Substitutions in a nanobody against Phytoplasma ribosomal protein bS6

The binder, a 123-residue nanobody (VHH), covered a patch of β-strands and an adjoining loop on small ribosomal subunit protein bS6 from Phytoplasma. All structures and binding effects described here were computed from modelled interfaces, and none was measured.

Target sequence: MRKYEIMYILSPVLNEKQIDTVNKNINSIFEKEGQILEYQKAELKELDYPIKKFNQGFYNSLLVQANNDMVKEFNRVMNITEEVIRYIILKVEDK

Starting binder sequence: QVQLVESGGGLVQAGGSLRLSCAASGFTSSHYSMGWYRQAPGKEREFVAAVNLYMGVTYYADSVKGRFTISRDNAKNTVYLQMNSLKPEDTAVYYCAVGNSILIKRADQVDYWGQGTQVTVSS

The predicted pose of the binder on its target:
Amino acid sequence: MRKYEIMYILSPVLNEKQIDTVNKNINSIFEKEGQILEYQKAELKELDYPIKKFNQGFYNSLLVQANNDMVKEFNRVMNITEEVIRYIILKVEDK
Amino acid sequence: QVQLVESGGGLVQAGGSLRLSCAASGFTSSHYSMGWYRQAPGKEREFVAAVNLYMGVTYYADSVKGRFTISRDNAKNTVYLQMNSLKPEDTAVYYCAVGNSILIKRADQVDYWGQGTQVTVSS
């Protein structure tokens, strides 16, 4: 198990219920055999540049403990989830 | 090898403005966070602002929120710090910083430091 920091941007046209649904699906990737260490609630922010014609997006962040299979599943889910505009997952370096 | 070149420091009257630039070279990934730290005489180096080059998310120290703006060039690994409403307490050496974290909000997340540029705000 390794720590990963995650950030993803959701479409600004989503309502709270839709955001909750997407976030629950993402959290479930890590909850079975991993661990969510920190979670920051969706926050609407201006984008640095337009992404898919949007100038804003809901920024969400997680700190998780996960194995390689969970990271592969996370990447798969992110790439097929239409509501996700952009995401990043980085391994946390200990020191 | 990563190299950071800062510019834009100088002497300015309180209430004035300065724009700092930092050009980074020697890495090819946009996963990096770039930002600014500052160090006044007799104090520890402190976080000022950061941006993630891929996600575009920004973060500011409370002491500079609303006065400073971090931005970047679309085509280059270059970040800017627009400093408005400058105060004497902003006087410091400003360091460009780069690290492989989403945001480099702590100094231990910084992998490479610039040489620094002096900013002096007179009363």

Residues are numbered sequentially along each chain, not by an antibody scheme. On the target, the strands presented nonpolar I6, M7, I9, I88 and L90 alongside E5, Y59, R86 and Y87, while the loop presented D48 and Y49. The starting binder met the strands with Y54, M55 and V57 of CDR2 and I102 of CDR3, and met the loop with framework residues R72 and N74. Each mutant was made from the running best, initially the starting binder, and compared with it.

Mutant 1. When Y54Q and V57T were made in CDR2, binding to the target was predicted to be far poorer. Y54 had rested against target R86 and I88. Glutamine kept the backbone hydrogen bond with R86 and the contact with I88, but no longer packed against the arginine. T57 touched target M7 and Y59, as valine had. Elsewhere, binder S101 gained a hydrogen bond to target E5, while binder M55 lost its backbone hydrogen bond with target Y59 and binder N74 left target Y49. Both substitutions put more polar groups against nonpolar surface, a plausible cost, but their effects could not be separated. Neither was kept.

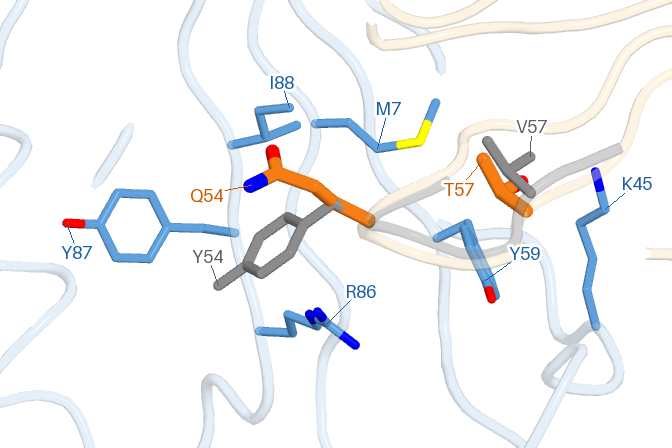
Binder substitutions Y54Q and V57T near target M7, Y59, R86 and I88, with old side chains in gray, new ones in orange and target residues in blue. Throughout, dashed lines are the polar contacts of just the one model drawn; a bond that most other predictions lack is treated as absent in the text.

Mutant 2. When the binder underwent G56D in CDR2, its complex with the target was expected to form more readily. Glycine had only grazed target D48 and Y59. Aspartate packed against target L47 and D48, hydrogen-bonded to the backbone of D48 and Y49, and formed a backbone hydrogen bond with Y59. Binder S101 also gained a hydrogen bond to target E5, and binder N74 lost its packing on target Y49. The closer engagement of the target loop apparently outweighed the nearness of the new negative charge to target D48. This mutant became the running best.

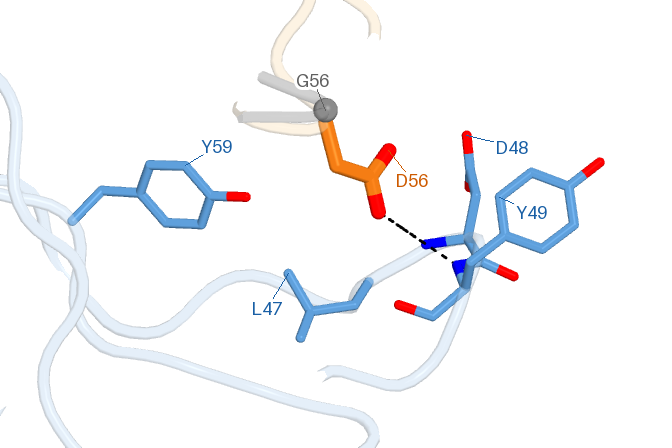
Binder substitution G56D beside target L47, D48, Y49 and Y59.

Mutant 3. With the binder carrying M55V and D56L in CDR2, its predicted affinity fell sharply. M55 had reached across target M7, I9, R86, Y87 and I88, whereas valine packed only against R86 and I88, though it kept the backbone hydrogen bond with target Y59. L56 leaned on target Y49 but made none of the aspartate's hydrogen bonds, and the bond from binder S101 to target E5 also disappeared. Reduced nonpolar coverage and weaker anchoring to the loop could each have contributed. The pair was discarded.

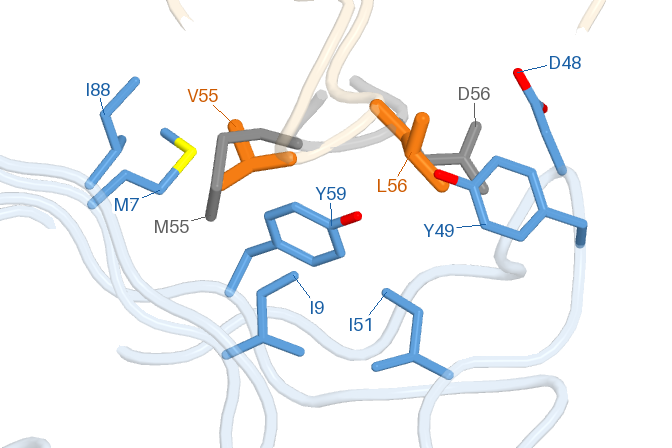
Binder substitutions M55V and D56L among target M7, I9, D48, Y49, Y59 and I88.

Mutant 4. The N100S and D108N variant of the binder kept roughly the same predicted affinity. Both CDR3 positions lay at the margin of the interface. N100 had brushed target L90, and serine brushed L90 and E5. Residue 108 made only glancing contact with target K95, with or without its charge. These polar exchanges probably had little to disturb, and the running best was unchanged.

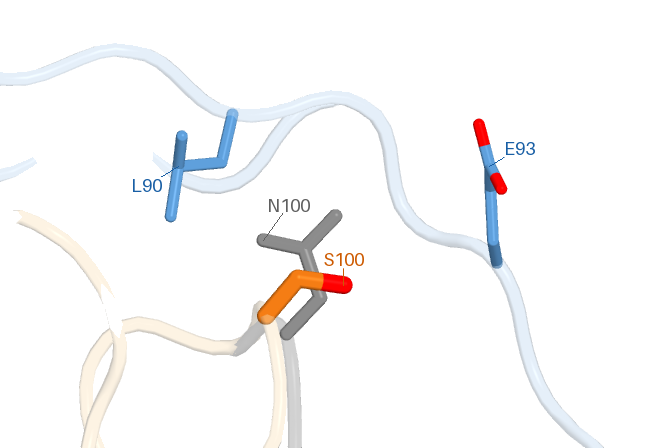
Binder substitution N100S near target L90 and E93.

Mutant 5. When M55V was made alone, binding was predicted to be much poorer. Valine retained the backbone hydrogen bond with target Y59 and packed against target M7, I9 and I88, but lost the methionine's contacts with R86 and Y87. Here and in mutant 3, the short, branched side chain covered only part of the patch that the long, flexible methionine had spanned. Reach therefore seemed to matter as well as hydrophobicity, and M55V was enough to cause a large loss without D56L. M55 was retained.

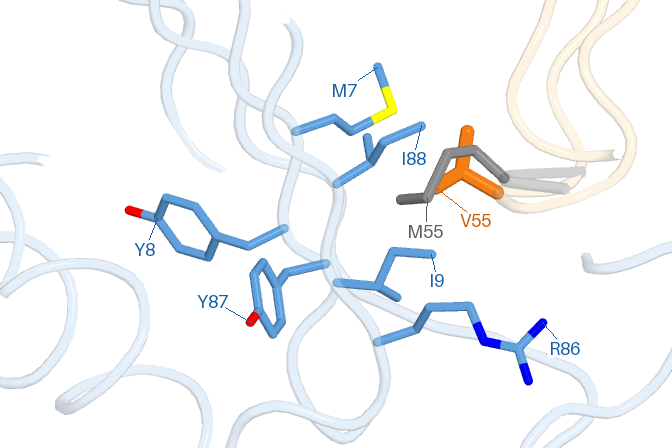
Binder substitution M55V against target M7, I9, R86, Y87 and I88.

Mutant 6. After D111S in CDR3, the complex was expected to form about as readily as before. The aspartate's salt bridge with target K95 was lost, and serine made no lasting contact. Meanwhile, binder L53 and Y54 gained backbone hydrogen bonds with target Y49, and binder D56 packed against it. Those gains may have offset the loss, or a salt bridge to the target's last, probably mobile residue may have been worth little. The substitution was not carried forward.

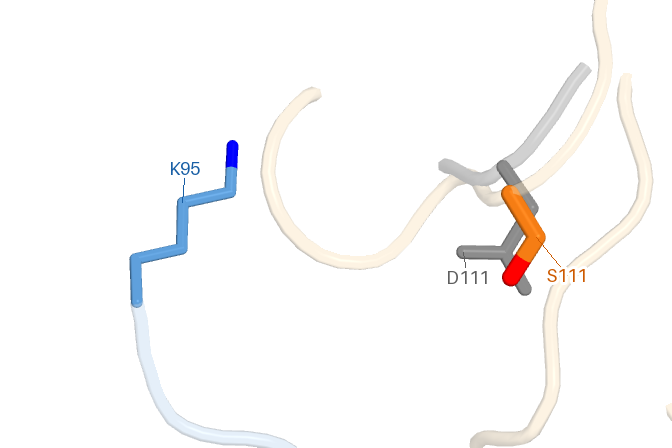
Binder substitution D111S near target K95.

Mutant 7. With the binder carrying Q109N in CDR3, its predicted affinity dropped steeply. Glutamine had made only faint contact with target E5, and the shorter asparagine made similarly faint contact with target K95. Binder framework residues R72 and N74 gained packing against target Y49. These contacts did not explain so large a loss. Q109 was kept.

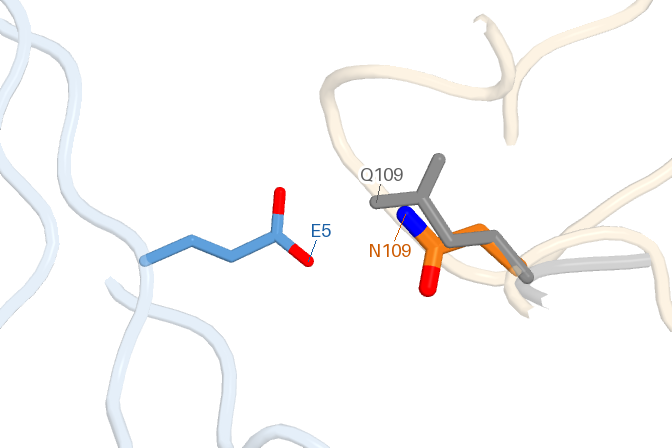
Binder substitution Q109N near target E5.

Mutant 8. The variant combining Y54D in CDR2 with S101Y in CDR3 lost much of its predicted affinity. It could not be placed reliably on the target, so its new contacts were unknown. In the running best, Y54 packed against target R86 and I88, and S101 hydrogen-bonded to target E5. Aspartate might in principle have paired with the arginine, but it lacked the broad ring surface, and tyrosine may have been too bulky for the serine's place. Either could have been responsible, and both were dropped.

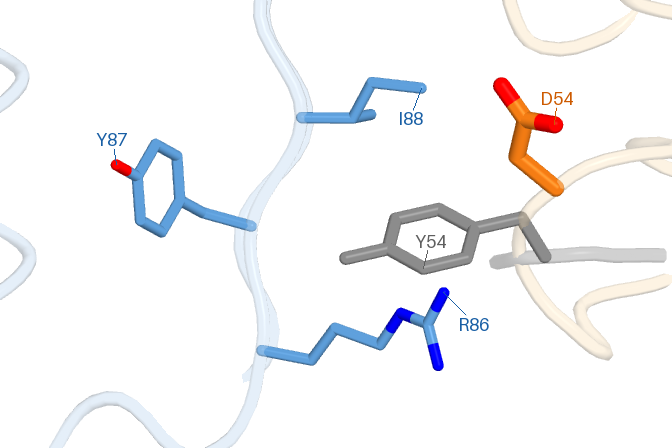
Binder substitution Y54D beside target R86, Y87 and I88.

Mutant 9. When Y54W and I102N were made together, binding was predicted to be far poorer, and no dependable binding position emerged. I102 had packed against target E5, I6, M7 and I88 and formed a backbone hydrogen bond with E5. Asparagine would have put a polar amide on this largely nonpolar patch. Tryptophan preserved an aromatic ring for target R86 and I88 but enlarged it, and the pairing left open whether that alone was tolerable. The running best stood.

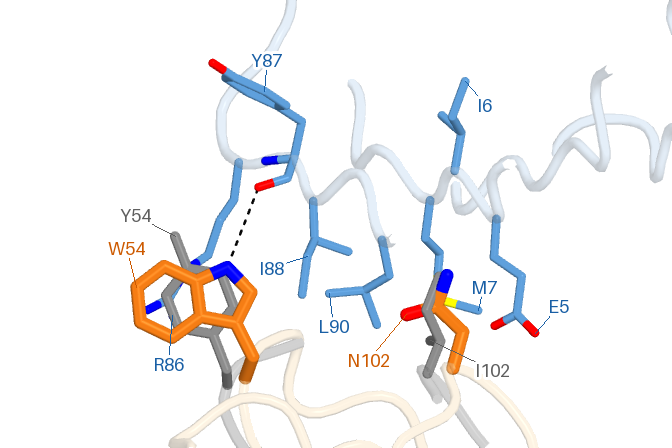
Binder substitutions Y54W and I102N with target E5, I6, M7, R86, I88 and L90.

Mutant 10. When the binder underwent M55G and D56E, the complex was expected to form much less readily. The modelled arrangement was too uncertain to assign contacts. Glycine removed the whole side chain that had covered target M7, I9 and R86 to I88, and a loss was consistent with the result for M55V. Glutamate kept the negative charge near target D48 on a longer side chain, with an effect that could not be isolated. Neither substitution was adopted.

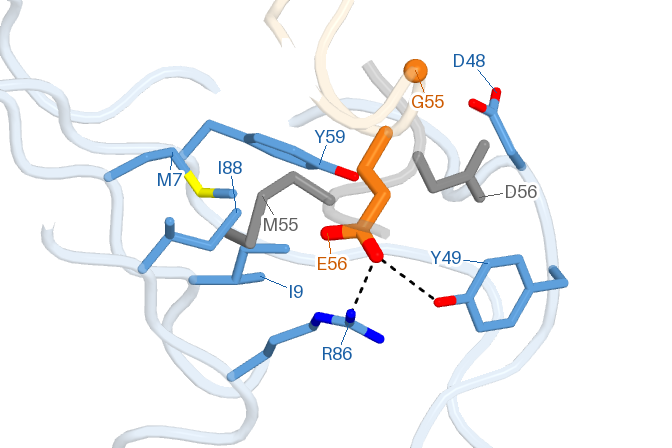
Binder substitutions M55G and D56E near target M7, I9, D48, Y49, Y59 and I88.

Mutant 11. With the binder carrying M55F and D56G, its predicted affinity fell a long way, and its placement on the target was unresolved. Restoring glycine undid the gain of mutant 2, removing the side chain that had engaged target L47 to Y49. The starting binder had nevertheless adopted a defined position with G56, which suggested that the rigid phenylalanine ring also fitted the methionine's site poorly. The mutant was set aside.

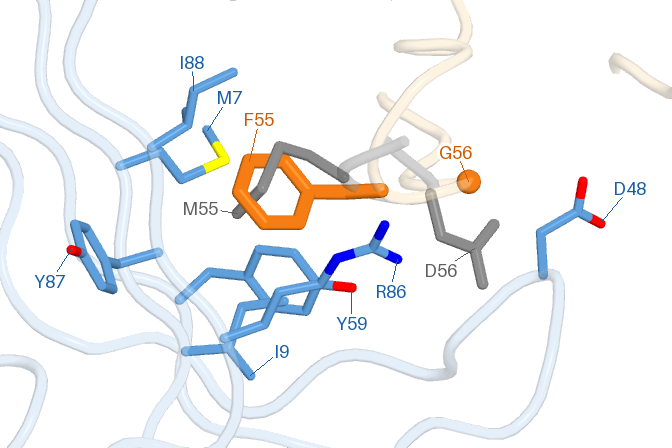
Binder substitutions M55F and D56G near target M7, I9, D48, Y59, R86 and I88.

Mutant 12. The D56M and I102F variant suffered a large loss of predicted affinity and gave no trustworthy model of the complex. Methionine could not reproduce the aspartate's side-chain hydrogen bonding to the target loop. Phenylalanine was nonpolar like isoleucine, but may have been too large or too flat for the site at target I6, M7 and I88. The loss could not be assigned to either one, and neither was kept.

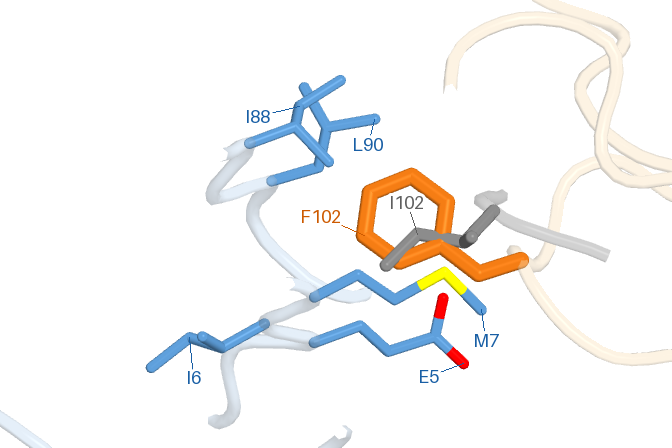
Binder substitution I102F against target E5, I6, M7, I88 and L90.

Mutant 13. When I102D was made alone, binding was predicted to be far poorer, with no well-defined position on the target. In the earlier arrangement, aspartate would have replaced the hydrocarbon contact with target I6, M7 and I88 by a partly buried charge, close to the like charge of target E5. This single substitution showed that position 102 was sensitive by itself, most likely because the site needed a nonpolar side chain. I102 was retained.

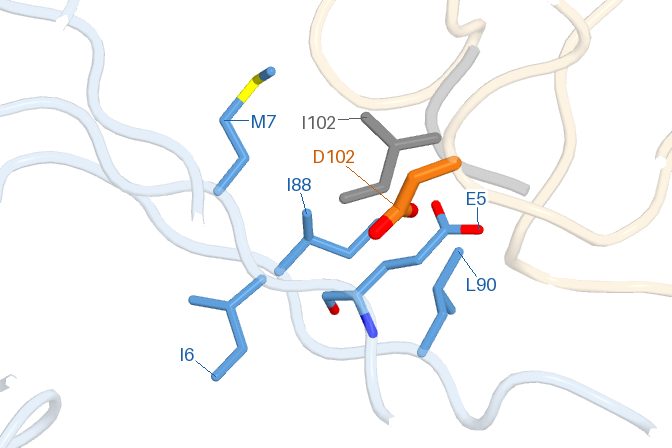
Binder substitution I102D, laid onto the earlier design's pose, with target E5, I6, M7, I88 and L90.

Mutant 14. After Y54A in CDR2 and D108P in CDR3, the complex was expected to form far less readily, and its geometry could not be established. Alanine removed the ring that had lain against target R86 and I88. D108 had scarcely reached target K95, and asparagine had been tolerated there in mutant 4, but proline restricts the backbone and could have reshaped CDR3. Both explanations remained possible, and the running best did not change.

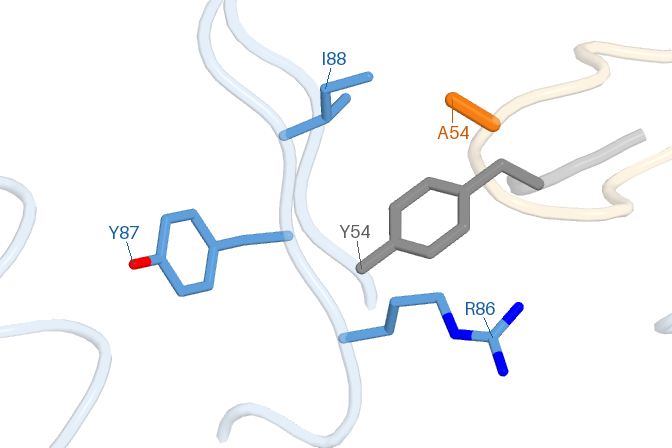
Binder substitution Y54A beside target R86, Y87 and I88.

Mutant 15. With the binder carrying M55V and I102R, its predicted affinity declined severely, and no reliable binding position was found. M55V alone had caused a large loss but had still allowed a defined complex. The further deterioration suggested that a long, charged arginine did not suit the patch at target I6, M7 and I88, despite the opposite charge on nearby target E5. The pair was rejected.

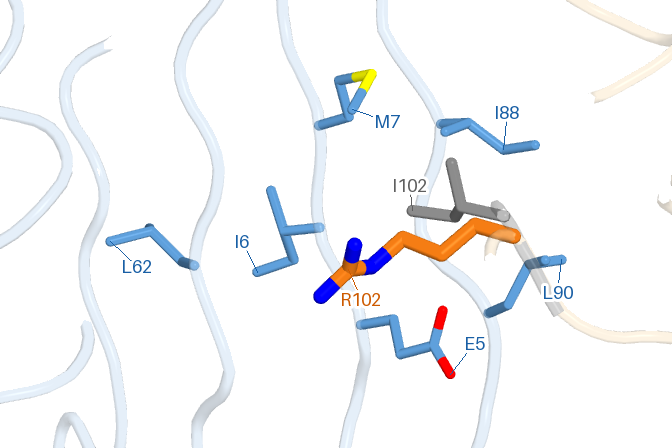
Binder substitution I102R, laid onto the earlier design's pose, with target E5, I6, M7, I88 and L90.

Mutant 16. The L53E and D56A variant, altered in CDR2, gained predicted affinity. L53 had made no persistent contact, whereas E53 formed a backbone hydrogen bond with target Y49. A56 packed against target D48 and Y49, joined D48 through a backbone-to-backbone hydrogen bond and kept the backbone hydrogen bond with target Y59. Binder Y54 and V57 gained backbone hydrogen bonds with target Y49 and D48, respectively, and binder I102 packed against target L90. Alanine may have let CDR2 settle against the loop while removing the repulsion from D48, although neither substitution was tested alone. This mutant became the running best.

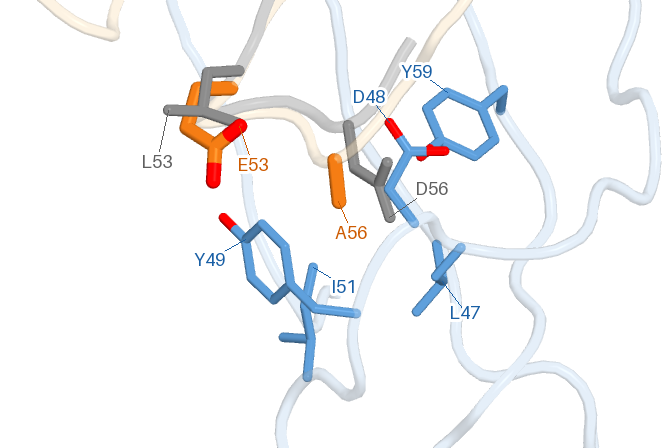
Binder substitutions L53E and D56A beside target L47, D48, Y49, I51 and Y59.

Mutant 16 was the best design overall. It differed from the starting binder by L53E and G56A, was predicted to bind better, and had a confidently modelled interface.

Final binder sequence: QVQLVESGGGLVQAGGSLRLSCAASGFTSSHYSMGWYRQAPGKEREFVAAVNEYMAVTYYADSVKGRFTISRDNAKNTVYLQMNSLKPEDTAVYYCAVGNSILIKRADQVDYWGQGTQVTVSS

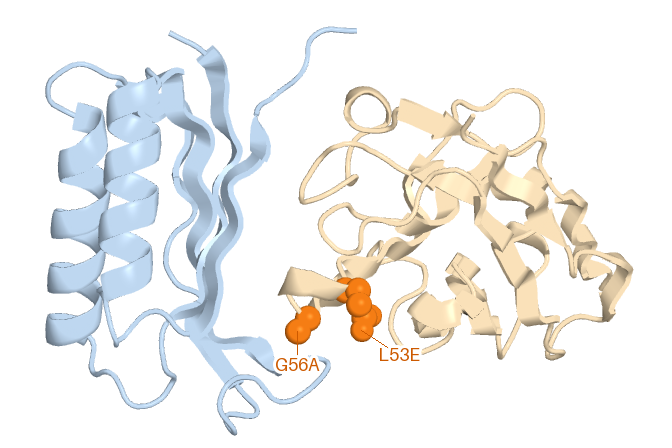
The whole final complex, with the target in pale blue, the binder in pale orange and side chains that differ from the start as orange spheres.

The predictions favored a binder that covered the target's strands with well-fitted nonpolar side chains. The clearest cases were a long, flexible methionine at binder position 55, spanning target M7, I9 and R86 to I88, and isoleucine at 102, against target I6, M7, I88 and L90. Tyrosine at 54, resting on target R86 and I88, also appeared preferable, although it was only ever replaced alongside another substitution. At the target's D48–Y49 loop, the predictions favored backbone hydrogen bonding from CDR2 and a compact side chain at binder position 56. Aspartate improved on glycine there, and alanine together with E53 did better still.

At the margin, modest polar changes at binder positions 100, 108 and 111 made little predicted difference, whereas Q109 was worth keeping for reasons the contacts did not reveal. The predictions argued against shortening M55 or placing a charge at 102. Less directly, from paired substitutions only, they also disfavored aromatic rings at 55 or 102, a polar amide at 102 and longer side chains at 56.